Q: The target is the DMP19 C-terminal domain-containing protein (DNA mimic family) from Paenibacillus.

Target sequence: MLEQVSDSKRYKGEIKIIFSKDYIFQRYDTDREKISEMLIAMSRNNRTFESLNESERTLSLACRLDGEIGNGGLSQYFLNSEGVYIEETIKCLQSLNAHEHRKIFDQASTAYLSNEDEETKYKYWSDLTEKYDRIDYNLIYKLLIEFVRNHWNDFE

Starting minibinder: MDQEGIEKFLDFLRENPTFEALKDNDAEIRKNSEELNRAEKEGKLSEEQREEFREFRELFTRARILRR

Computed backbone of the complex, before any changes:
């Protein structure tokens, strides 16, 4: 069964109460919960990625990268994105001061753009994904929270 | 990954649609996903298999992004 009963309330965009940034930061305890709720709020009114401002895009791109890697590794990220957001994602990781994440992503992106065969690329991405896993699990969410606080007026 | 492996892993995903399977950093589950990603890139999946795997990837990645 492809449908996820536990997630359908939030993912299918049914009736949503739009939470403000102030409410989110007051209501939720962890960095990850806060960022997740910010992403849900950003999807309000069927907004597209193209309608997001630069700060909102930073959250979207960083969380997509982290989620893709956690689910199916760097190979999944490139399979889904087809490399479209490499440059913007590097800039986002720089803006977050996510230097370890950026270094790994730079290496993975260089491989994506290279003439290496697919077997070599996929083995390399698997190794890089293991390195990504060794970074403190919470670090990127801590950096995202700092970014949101520093760019507070860019979020609703 | 051959067709038997592709279908076995898709069967696993069909039978395990919960966040328990997705919340784990289970290296074996992720390795199978990485192998299926490669199989898709190499054109080894039928159009139906590709579409179903894409739906799984989107559902599970979204669940990771939006949960905790």
């Amino acid at each position: 069964m492809l449908e996820q009963v536990s997630d359908s309330k939030r993912y299918k965009g049914e009736i949503k109460i739009i939470f403000s940034k102030d409410y989110i930061f007051q209501r939720y305890d962890t960095d990850r919960e806060k960022i997740s709720e910010m992403l849900i709020a950003m999807s309000r009114n069927n907004r597209t990625f193209e309608s997001l401002n630069e700060s909102e895009r930073t959250l979207s791109l960083a969380c997509r990268l982290d989620g893709e890697i956690g689910n199916g590794g760097l190979s999944q990220y490139f399979l889904n994105s087809e490399g479209v957001y490499i440059e913007e994602t590097i800039k986002c990781l720089q803006s977050l001061n996510a230097h370890e994440h950026r270094k790994i992503f730079d290496q993975a992106s260089t491989a994506y753009l290279s003439n290496e065969d697919e077997e070599t690329k996929y083995k390399y991405w698997s190794d890089l994904t293991e390195k990504y896993d060794r970074i403190d699990y919470n670090l990127i969410y801590k950096l995202l929270i700092e970014f949101v606080r520093n760019h507070w007026n860019d979020f609703e | 990954m051959d067709q038997e492996g592709i279908e076995k892993f898709l069967d696993f995903l069909r039978e395990n649609p919960t966040f328990e399977a997705l919340k784990d950093n289970d290296a074996e589950i992720r390795k199978n996903s990485e192998e299926l990603n490669r199989a898709e890139k190499e054109g080894k999946l039928s159009e139906e298999q590709r579409e179903e795997f894409r739906e799984f990837r989107e559902l599970f990645t979204r669940a990771r992004i939006l949960r905790r």

A: All structures and binding changes here come from computation, not from measurement.

Q: The first step is S33D, in binder helix 3, where the serine grazes target N71 and G72. What happens?

A: Predicted binding is reduced, and the binder has no reliable placement. A negative charge may sit poorly beside the target's backbone carbonyls. The starting design remains the baseline.

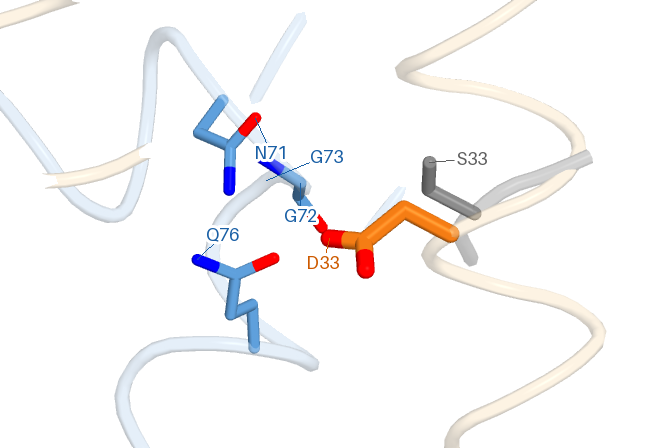
S33D overlaid on the baseline pose near target N71, G72 and Q76, with the old side chain gray, the new one orange and target residues blue. Here and below, any dashes link polar atoms that lie close in one sampled model; the text counts only contacts that most of the models share.

Q: What about K41A in helix 3? The lysine lies against target E118.

A: Predicted binding is much stronger. Alanine packs on target Y122, and binder L66 gains a backbone hydrogen bond to target S36, though some contacts elsewhere disappear. A small side chain probably lets the helix settle against the aromatic ring. This becomes the baseline.

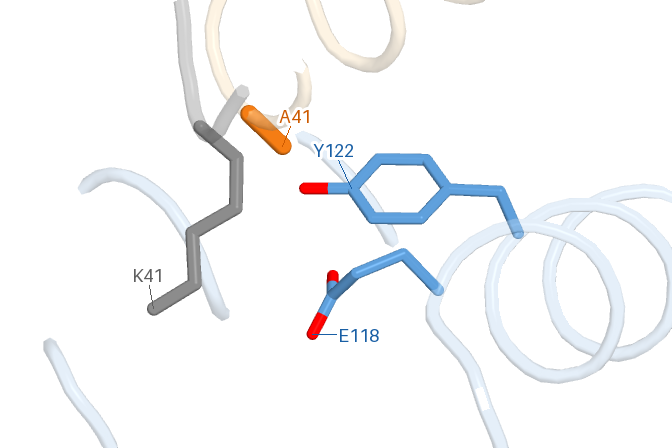
K41A with target E118 and Y122.

Q: Next come D26F and R68S. D26, in helix 3, brushes target G70; the terminal R68 hydrogen-bonds to target Y11 and forms a salt bridge with target E37.

A: The pair is predicted to be very damaging, leaving the pose uncertain. Losing arginine's polar contacts or crowding in a phenylalanine could each be responsible.

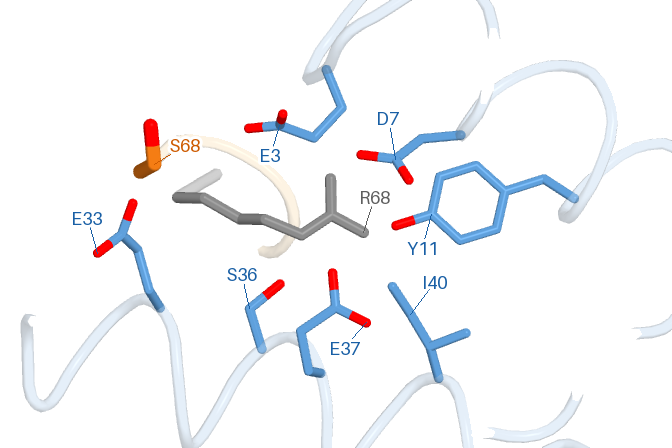
R68S overlaid on the baseline pose, near target Y11 and E37.

Q: And R30Y with A63V? R30, in helix 3, rests on target G70, N71, G72 and T129 and pairs with target D133. A63, in helix 4, has no lasting contact.

A: They are predicted to destabilize the complex greatly, and no dependable pose emerges. Tyrosine cannot replace the salt bridge, a plausible cause, although valine may contribute.

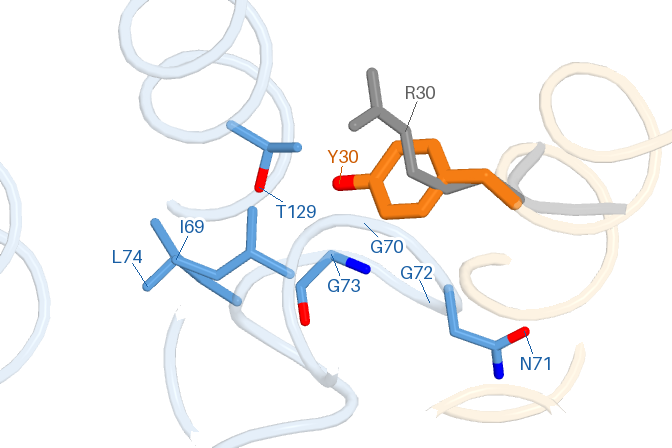
R30Y overlaid on the baseline pose, near target G70, N71, G72 and T129.

Q: Now S33N and E42Q, both in helix 3. S33 skims target N71 and G72, while E42 holds nothing steadily.

A: Predicted binding is improved, and both are carried forward. N33 hydrogen-bonds to the backbone of target N71; Q42 remains unengaged. Unlike aspartate, asparagine can donate a hydrogen bond, which may explain the gain, but the two substitutions are not separated.

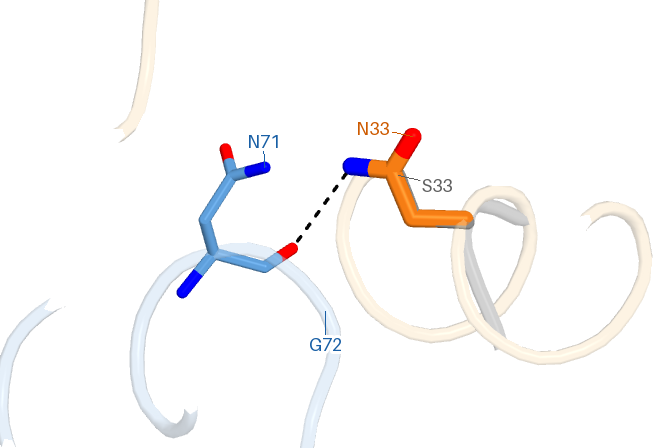
S33N with target N71 and G72.

Q: How do E40F and E58D fare? E40, in helix 3, leans on target L79, and E58, in helix 4, forms a salt bridge with target R64.

A: The combination is computed to be strongly unfavorable. F40 still meets target L79, but D58 loses the bridge. Aspartate keeps the charge yet seems too short, though the ring could also be costly.

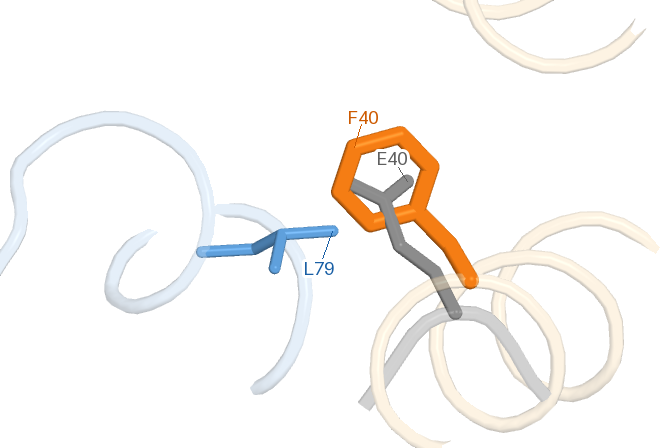
E40F with target L79.

Q: D24K reverses a charge in a binder loop that has no stable target contact. Does it matter?

A: Predicted binding is essentially unchanged. Lysine finds no partner either, so charge here appears unimportant. The baseline keeps D24.

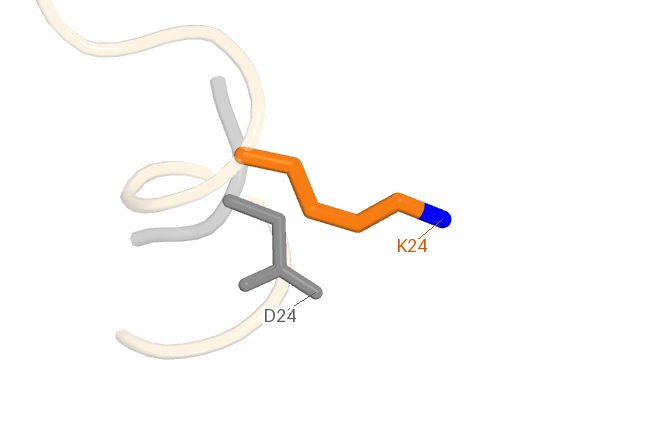
D24K, with no target residue close enough to draw.

Q: What of F19Y in helix 2 with R54K in helix 4? Neither original residue engages the target.

A: These are predicted to be tolerated, without a gain, and are not kept. Both are conservative and make no persistent contact, which probably explains it.

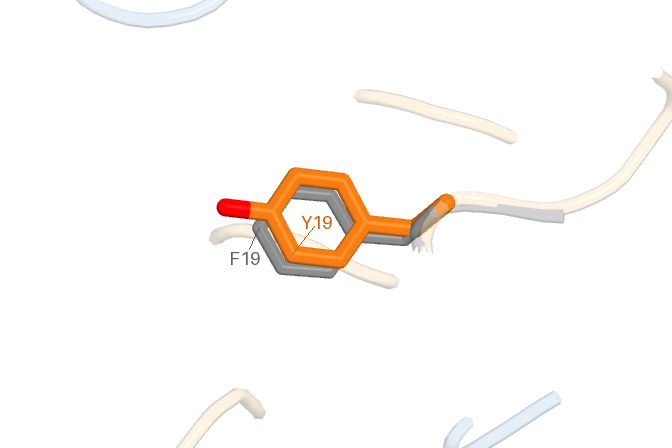
F19Y, with no target residue within drawing range.

Q: The next step combines E40A and E58Q, at the glutamates that touch target L79 and R64, respectively.

A: Here predicted binding is far weaker. Both contacts vanish, as does binder R30's hydrogen bond to the target I69 backbone. Glutamine has the length but lacks the charge, and alanine presumably cannot reach the leucine. Either loss could dominate.

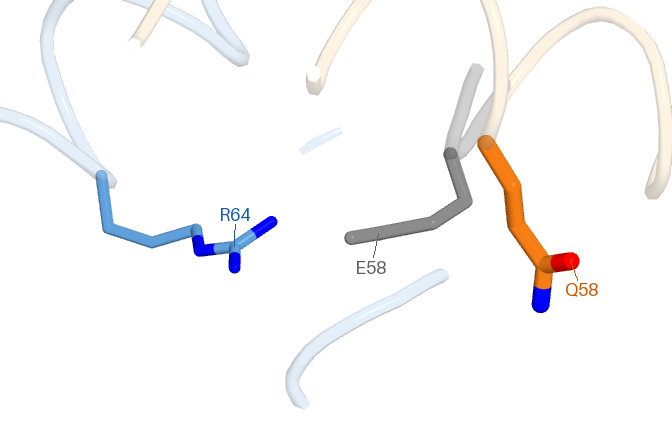
E58Q with target R64.

Q: And E20D, at a helix 2 position without a regular target partner?

A: It is computed to be neutral. Aspartate is no more engaged, so shortening this side chain seems immaterial. The baseline stands.

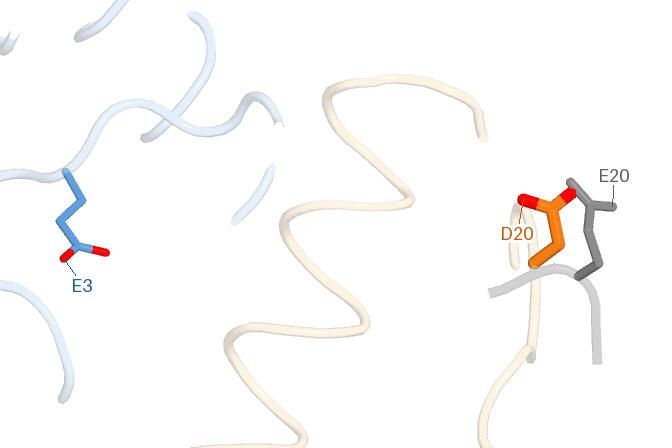
E20D with target E3.

Q: Consider E34V with A63E. E34, in helix 3, lightly touches target G72, G73, S75, S126 and T129; A63 has no steady contact.

A: Together they are predicted to be damaging. V34 packs on target G72 and E63 stays free, while binder R30 loses its packing on target N71, G72 and T129. The branched valine may disturb that neighboring arginine, though this step alone cannot assign the cause.

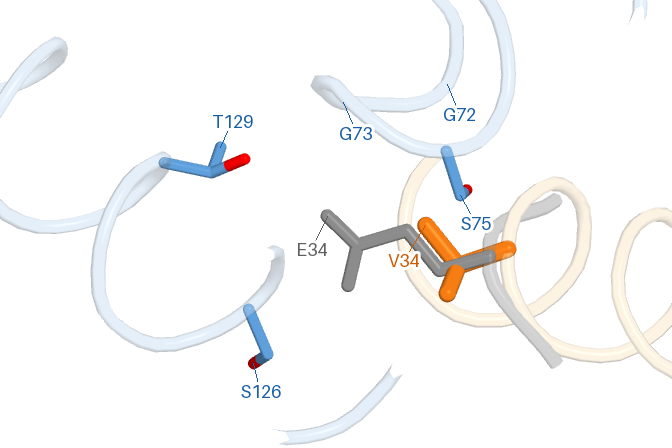
E34V with target G72, G73, S75, S126 and T129.

Q: What does A63E do by itself, replacing that unengaged alanine?

A: Predicted binding is about the same, and the baseline is retained. Glutamate makes no durable contact, which points to E34V as the main liability in the previous step.

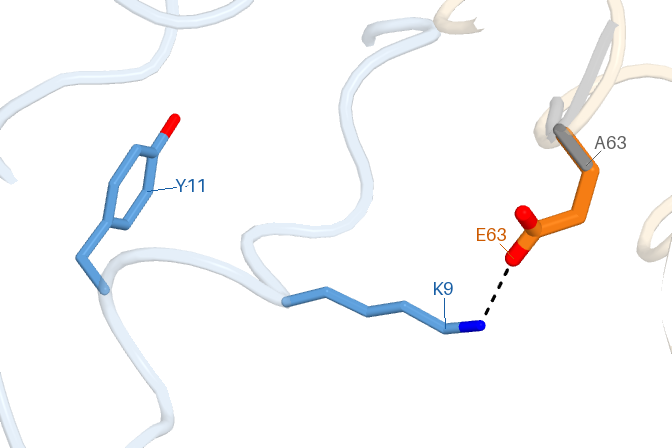
A63E with target K9 and Y11.

Q: Next are E58V and R67V in helix 4. E58 pairs with target R64, and R67 only grazes target S36.

A: This is computed to be highly unfavorable. V67 gains a backbone hydrogen bond to target R32, but V58 cannot form the salt bridge. Every E58 replacement so far loses that bridge and fares badly, suggesting it matters, although each comes with a second substitution.

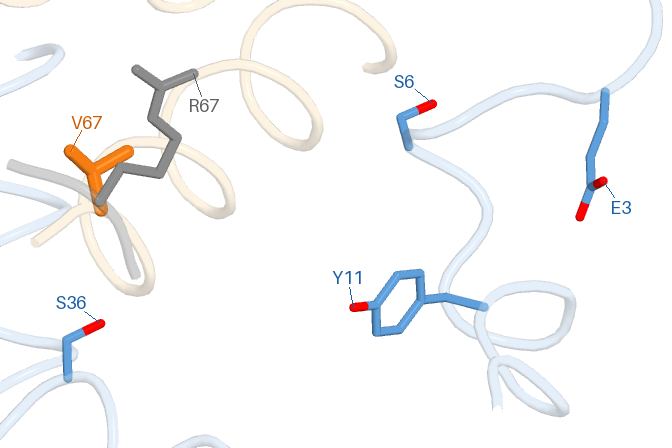
R67V near target Y11 and S36.

Q: What about N37F in helix 3? The asparagine hydrogen-bonds to target S75 and the G72 backbone, and packs against target S75, Q76 and L79.

A: It is predicted to destabilize the complex severely, with no trustworthy pose. Phenylalanine cannot make those hydrogen bonds and is probably too bulky for the site.

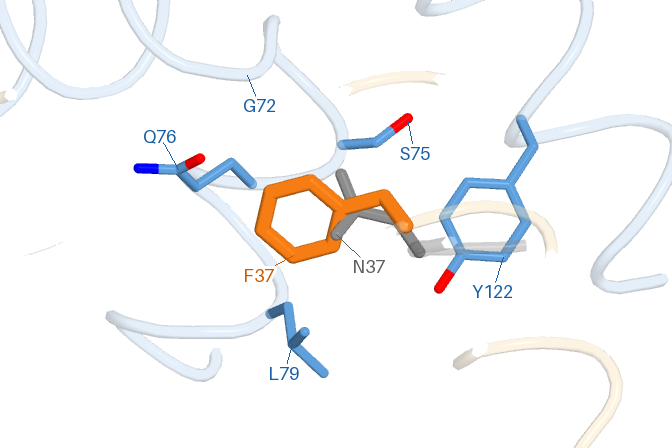
N37F overlaid on the baseline pose, with target G72, S75, Q76 and L79.

Q: Suppose that same hydrogen-bonding asparagine shrinks instead, in N37A, alongside E20D at the unengaged helix 2 position.

A: Predicted binding is sharply reduced. A37 retains only the packing on target L79, and D20 stays free. Since E20D alone is neutral, N37A is the likely cause. With both large and small replacements unfavorable, the hydrogen bonds appear central.

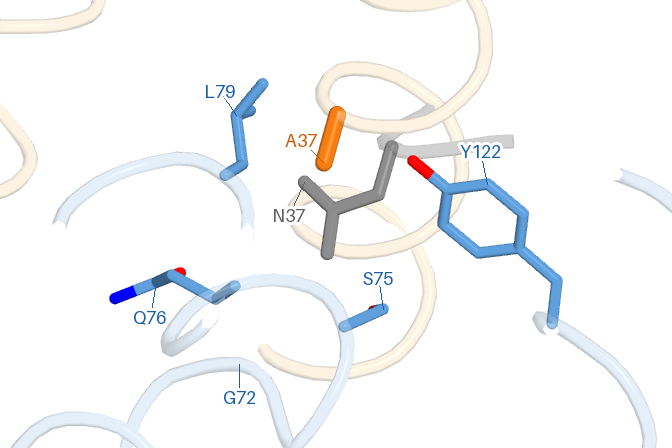
N37A with target G72, S75, Q76 and L79.

Q: Now R64S in binder helix 4, where the arginine lies across target G67 and G70.

A: The substitution is predicted to be very damaging. Serine touches only target G67, and binder N37 loses its packing on target S75. Glycines leave the target's backbone exposed, and a long side chain probably covers it better.

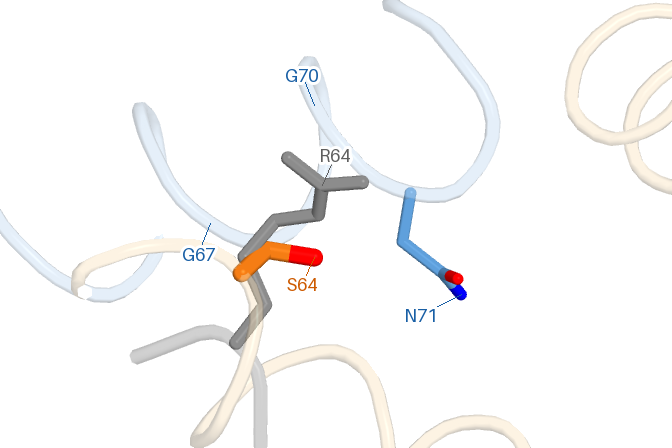
Binder R64S with target G67, G70 and N71.

Q: And E34F with L66F? E34 brushes the target around G72, S75 and S126. L66, in helix 4, packs on target L39, and its backbone hydrogen-bonds to target S36.

A: Predicted binding is weaker. F34 spreads over target G72, G73, S75, Y122, W125 and S126, while F66 keeps leucine's contacts and adds target I40. However, binder N37 loses its hydrogen bond to the target G72 backbone. Like valine, a ring at 34 may disrupt a neighbor, though L66F could share the cost.

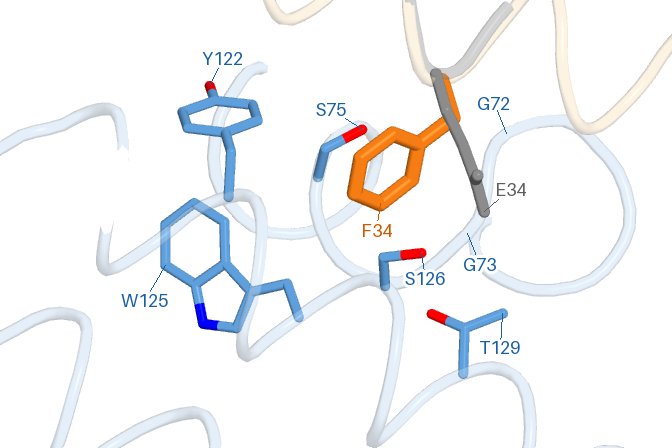
E34F with target G72, G73, S75, Y122, W125 and S126.

Q: Which design is best overall?

A: The one carrying S33N, K41A and E42Q. Its predicted binding is much stronger than the start's, and its interface is modelled confidently.

Final sequence: MDQEGIEKFLDFLRENPTFEALKDNDAEIRKNNEELNRAEAQGKLSEEQREEFREFRELFTRARILRR

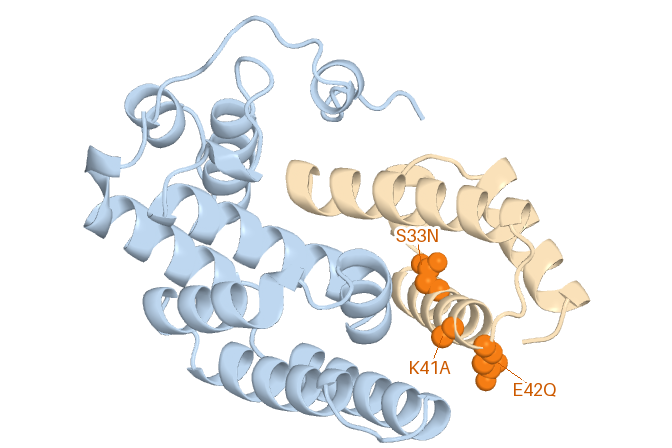
The final complex, with the target pale blue, the binder pale orange and side chains that differ from the start as orange spheres.

Q: What does this target want from a binder?

A: The predictions favor polar side chains on helix 3 that meet the target's glycine-rich stretch from I69 to S75. Binder N37 bonds to target G72 and S75, N33 to the target N71 backbone, and R30 to the target I69 backbone and D133. Small A41 suits target Y122, while binder R38 pairs with target E119 and E40 rests on target L79.

On helix 4, they favor a long side chain at 64 over target G67 and G70, and probably a full-length acid at 58 for target R64. Binder R57, T61, I65 and L66 complete the modelled interface, but none is varied alone.

The predictions argue against aspartate at 33, lysine at 41, serine at 64 and nonpolar residues at 37, and less firmly against hydrophobic residues at 34 or replacing R30 and E58. Positions 19, 20, 24, 54 and 63 accept at least some substitutions. Extra packing is not expected to help if it displaces the polar contacts nearby.